Designing a nanobody against a Nitrospirota restriction endonuclease domain

This site mixes aromatic rings and other nonpolar groups with charged side chains and exposed backbone. A binder must cover the greasy patches while supplying partners for the polar groups it takes away from water. The target is a restriction endonuclease domain-containing protein from Nitrospirota, possibly just one domain of it.

Target sequence: MSTITREAGIQTLHDQVVSLVAQRWAKTVPSKVTINTDAERTRWAASDRSYPDVVGWSLSAGRNTIEWIAEVETEESLSEPDTQSRWREDAVLGVPFYLFVPKGHRETAQKLAAITGVTLNCVYEYFFLNATFQLS

Starting nanobody: DVQLVESGGGLVQPGGSLRLSCAASGDTSRIMRMGWYRQAPGKQRELVATILSNGNTNYADSVKGRFTISRDNAKNTVYLQMNSLRPEDTAVYYCNAILISREADPTEYWGQGTLVTVSS

None of these binders was made or tested, and all structures and binding effects are computed. Numbering runs sequentially along each chain, without an antibody numbering scheme. Mutations are always in the binder, and each design is compared with the baseline, the best design so far.

1. Should we worry that N to G at position 54, in CDR2, might wreck binding? Yes, predicted binding is far worse. The binder's N54 hydrogen-bonds to the backbone of target G94 and rests against P96. Glycine has no side chain for either job and loosens the loop, which may explain why no reliable complex emerges. The starting design remains the baseline.

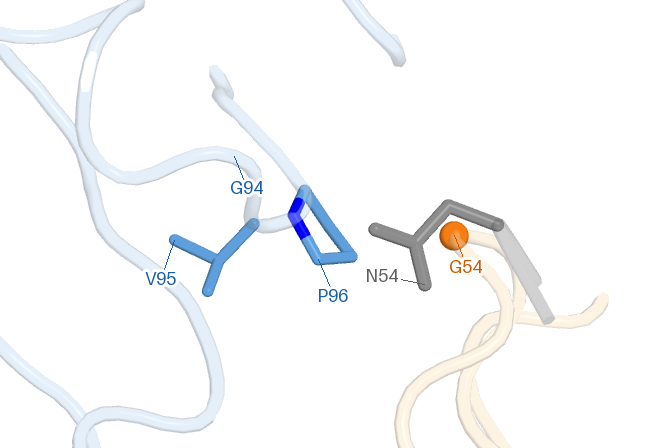
N to G at position 54 near target G94, V95 and P96, with the old side chain gray, the new one orange and target residues blue. Here and below, any dashes link polar atoms that lie close in one sampled model; the text follows the consensus of the predictions, so the two can differ.

2. Do L to T at position 52, R to Q at 102 and E to T at 108 undermine what the baseline does well? Yes, predicted binding falls sharply, and they are dropped. In CDR2, L52 lies against target E67 and P96, while CDR3's R102 only grazes target Y124 and S136, and E108 grazes T28. The variant has no dependable pose. Lost packing at 52 is plausible, but no mutation is isolated.

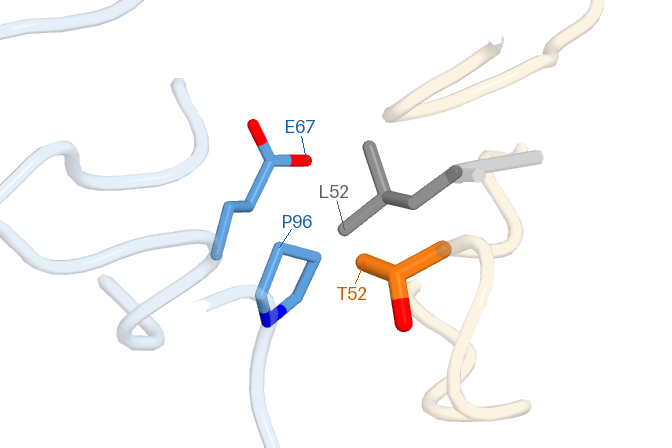
L to T at position 52, with target E67 and P96.

3. Does T to L at position 107, in CDR3, push affinity up or down? Neither, it seems: the prediction is about the same. Both side chains merely brush target T28, so the extra nonpolar bulk probably has little to cover. Binder S101 gains a backbone hydrogen bond to target Y124 without evident benefit, and the baseline stands.

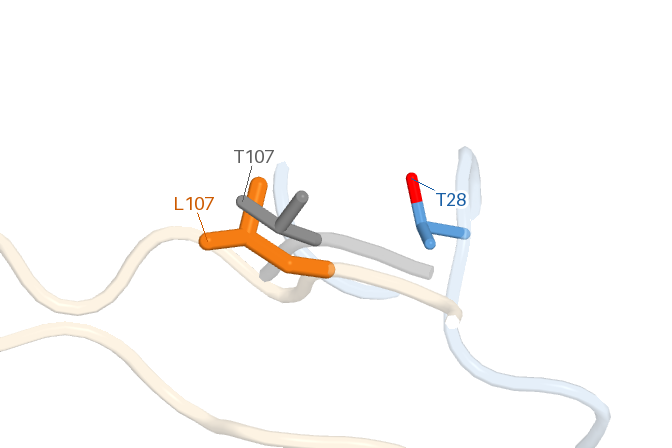
T to L at position 107, with target T28.

4. Does the design with T to S at position 107 retain less affinity than the baseline? No, it is predicted to hold more, and it becomes the baseline. Serine keeps the hydroxyl, sheds a methyl group and makes the same glancing contact with target T28. The contacts do not explain the gain.

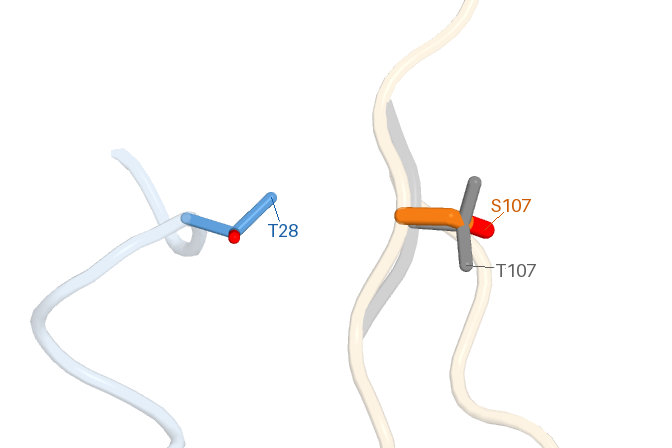
T to S at position 107, with target T28.

5. Is there reason to fear combining I to R at position 98, I to Y at 100 and D to K at 105? Yes, binding is predicted to be far worse, so the baseline stays. In the baseline's CDR3, I98 meets target P30, I100 meets W25 and Y124, and D105 forms a salt bridge with R24. The variant cannot be placed with confidence. Buried charge, crowding or lysine repelling R24 could each contribute.

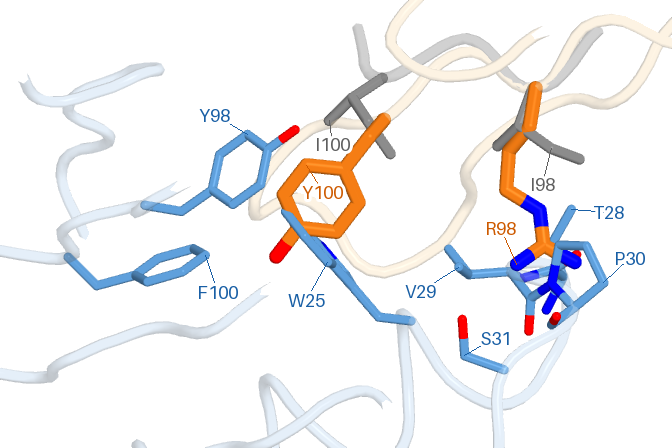
I to Y at position 100 and I to R at 98, laid onto the earlier design's pose, with target residues including W25, V29 and P30.

6. Does P to S at position 106 undercut the baseline? Yes, modelled binding deteriorates greatly, and the mutation is discarded. This CDR3 proline nestles against target W25, T28 and V29, and no trustworthy pose is found without it. Serine probably gives up both nonpolar surface and the ring's restraint on the backbone.

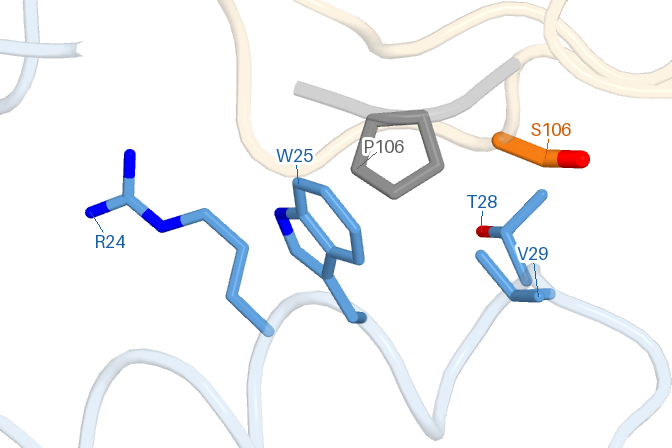
P to S at position 106, laid onto the earlier design's pose, with target R24, W25, T28 and V29.

7. Which way do I to V at position 98, R to G at 102 and S to T at 107 move affinity? Far down, by prediction, so none is kept. In the baseline, I98 contacts target P30, while R102 and S107 sit at the interface's fringe. The variant's placement is uncertain. T107 was tolerated in the starting design, so suspicion falls on shorter reach at 98 or a floppier loop at 102, though neither is tested alone.

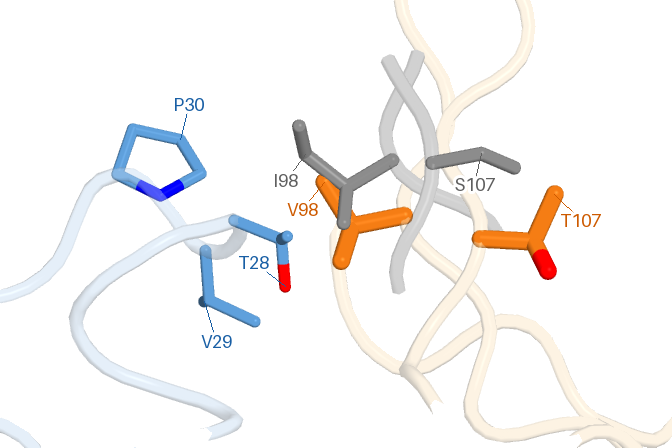
I to V at position 98 and S to T at 107, with target T28, V29 and P30.

8. Does S to Y at position 101, in CDR3, leave less affinity than the baseline has? Yes, much less is predicted, and the baseline holds. S101 hardly touches target Y124, yet the tyrosine design finds no convincing pose. So faint a contact does not explain the loss, though a bulky ring might disturb the loop's shape.

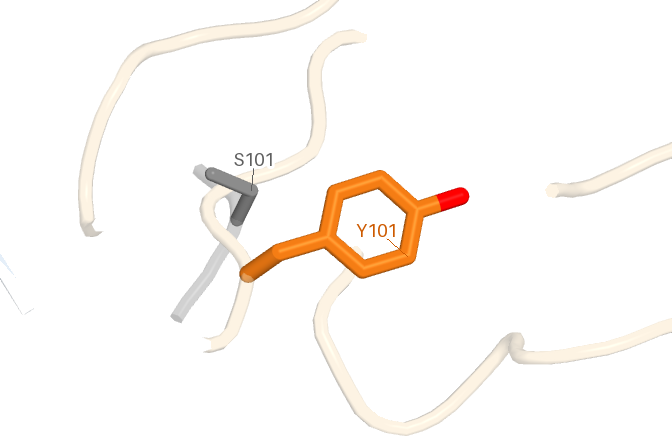
S to Y at position 101, with no target residue close enough to be drawn.

9. Should P to L at position 106 be a concern? Yes, binding is expected to worsen greatly, and proline stays. Leucine could offer nonpolar surface to target W25, T28 and V29, but yields no reliable complex. Taken with the serine result, this suggests that proline's compact shape or rigidity matters beyond its greasiness.

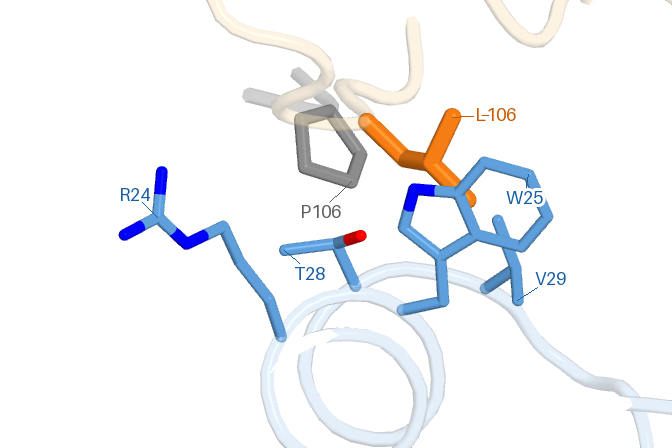
P to L at position 106, with target R24, W25, T28 and V29.

10. Does A to G at position 104, in CDR3, erode the baseline's hold? No, it is predicted to build on it, and this design becomes the baseline. Glycine keeps the backbone hydrogen bond to target W25 but gives up alanine's packing against Y124 and L135. Binder E103 now leans on target S136. Removing the methyl may let the loop settle more comfortably.

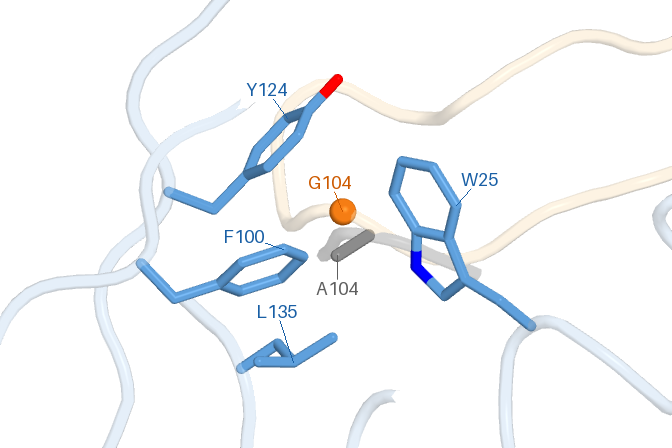
A to G at position 104, with target W25, F100, Y124 and L135.

11. Do S to I at position 53, N to Y at 58 and P to H at 106 raise or lower affinity? They lower it greatly in the prediction and are set aside. In CDR2, S53 hydrogen-bonds to target N121 and N58 to target E67, while CDR3's P106 fits against W25, T28 and V29. No credible pose remains. Replacing proline could suffice, given the earlier designs, but losing the small polar partners may also matter.

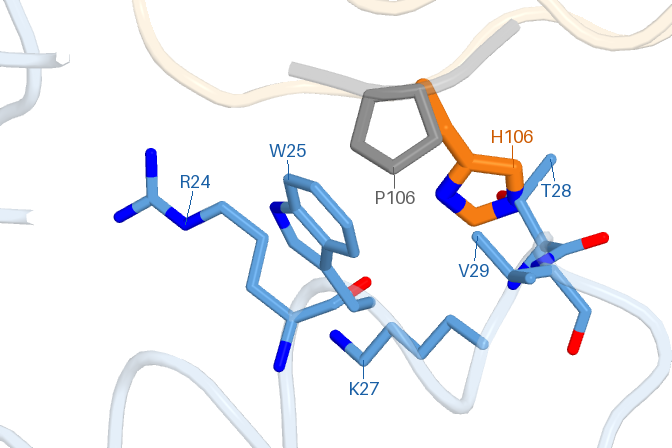
P to H at position 106, laid onto the earlier design's pose, with target R24, W25, K27, T28 and V29.

12. Does the design with R to M at position 33, L to N at 52 and Y to E at 59 keep less affinity than the baseline? No, it is predicted to have more, and all three are carried forward. In CDR1, M33 keeps arginine's contact with target P30 and adds E67. N52 still rests on target P96 but trades leucine's packing against E67 for a hydrogen bond to its backbone. E59 makes a backbone hydrogen bond to target S60, which tyrosine only skimmed in the baseline. Elsewhere, binder L47 meets target L59, and binder T50 and N54 gain hydrogen bonds to target E67 and the V95 backbone, respectively. Better polar pairing may underlie the gain, but no single mutation can take the credit.

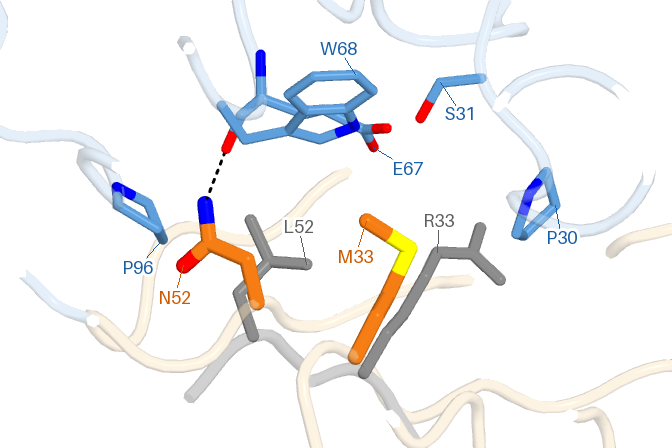
R to M at position 33 and L to N at 52, with target P30, S31, E67, W68 and P96.

13. Might N to E at position 56, in CDR2, harm binding? Yes, predicted binding is worse, so the baseline is unchanged. N56 lightly touches target G94, V95 and P96, and glutamate is similarly peripheral beside I66, G94 and V95. However, binder N54 loses its hydrogen bonds to target N121 and the V95 backbone. The longer, charged side chain may unsettle its neighbour.

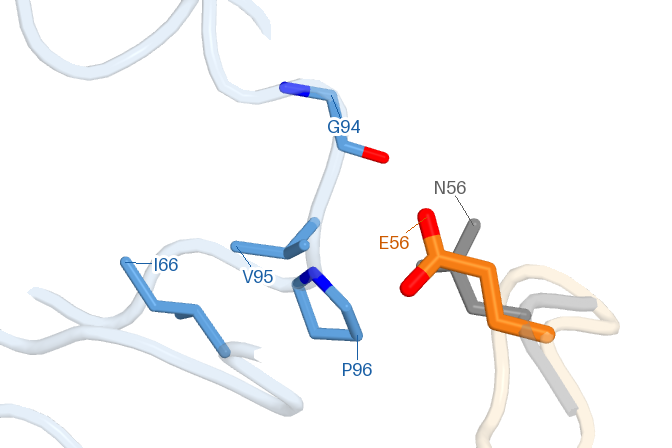
N to E at position 56, with target I66, G94, V95 and P96.

14. Does G to M at position 104 undermine the baseline? Yes, severely, according to the prediction, and glycine is retained. G104 hydrogen-bonds through its backbone to target W25, whereas the methionine design has no well-defined pose. With alanine tolerated and glycine preferred, there is probably little room beside target Y124 and L135.

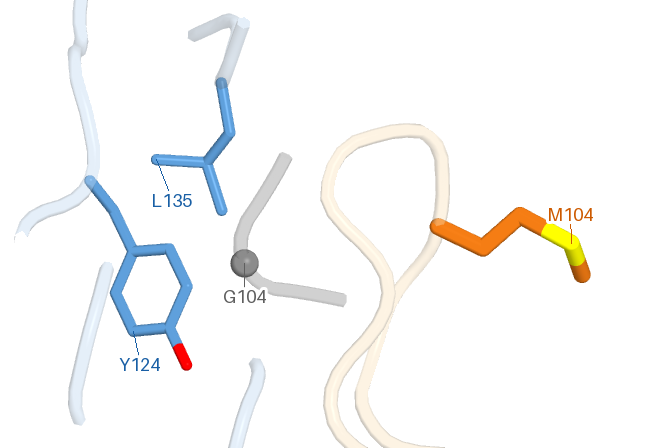
G to M at position 104, laid onto the earlier design's pose, with target Y124 and L135.

15. Does I to Y at position 100, on its own, send affinity up or down? Far down, as computed, and isoleucine stays. I100 packs against target W25 and Y124, but tyrosine gives no dependable complex, perhaps because its ring is too large for that space. This mutation could have been enough to spoil design 5.

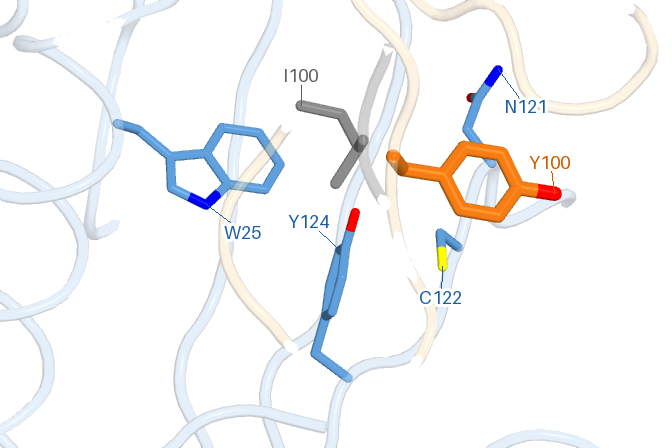
I to Y at position 100, with target W25, N121, C122 and Y124.

The best design overall is design 12, with a confidently modelled interface and far better predicted binding than the start. It carries M33, N52, E59, G104 and S107.

Final nanobody: DVQLVESGGGLVQPGGSLRLSCAASGDTSRIMMMGWYRQAPGKQRELVATINSNGNTNEADSVKGRFTISRDNAKNTVYLQMNSLRPEDTAVYYCNAILISREGDPSEYWGQGTLVTVSS

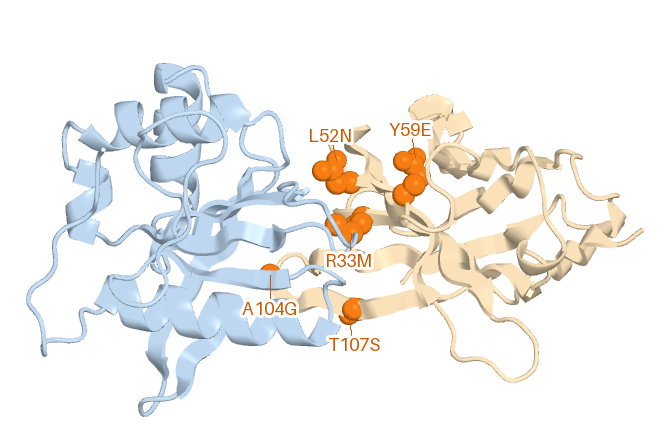
The whole final complex, with the target pale blue, the binder pale orange and the side chains that differ from the start as orange spheres.

The predictions favor closely fitted nonpolar side chains around target W25, V29 and P30: binder I100 and P106, along with I98, M33 and M32, which also reaches target W68 and Y98. They favor glycine at binder position 104 and, less explicably, serine at 107. Binder D105 pairs with target R24, although its contribution is never isolated. In CDR2, the favored design uses small polar residues, with T50 and N52 bonding to target E67, S53 to N121, N54 to N121 and the G94 and V95 backbone, and N58 to S58 and S60. The predictions argue against replacing the binder's P106, removing the side chain at 54, putting glutamate at 56, or adding bulk at 100, 101 or 104.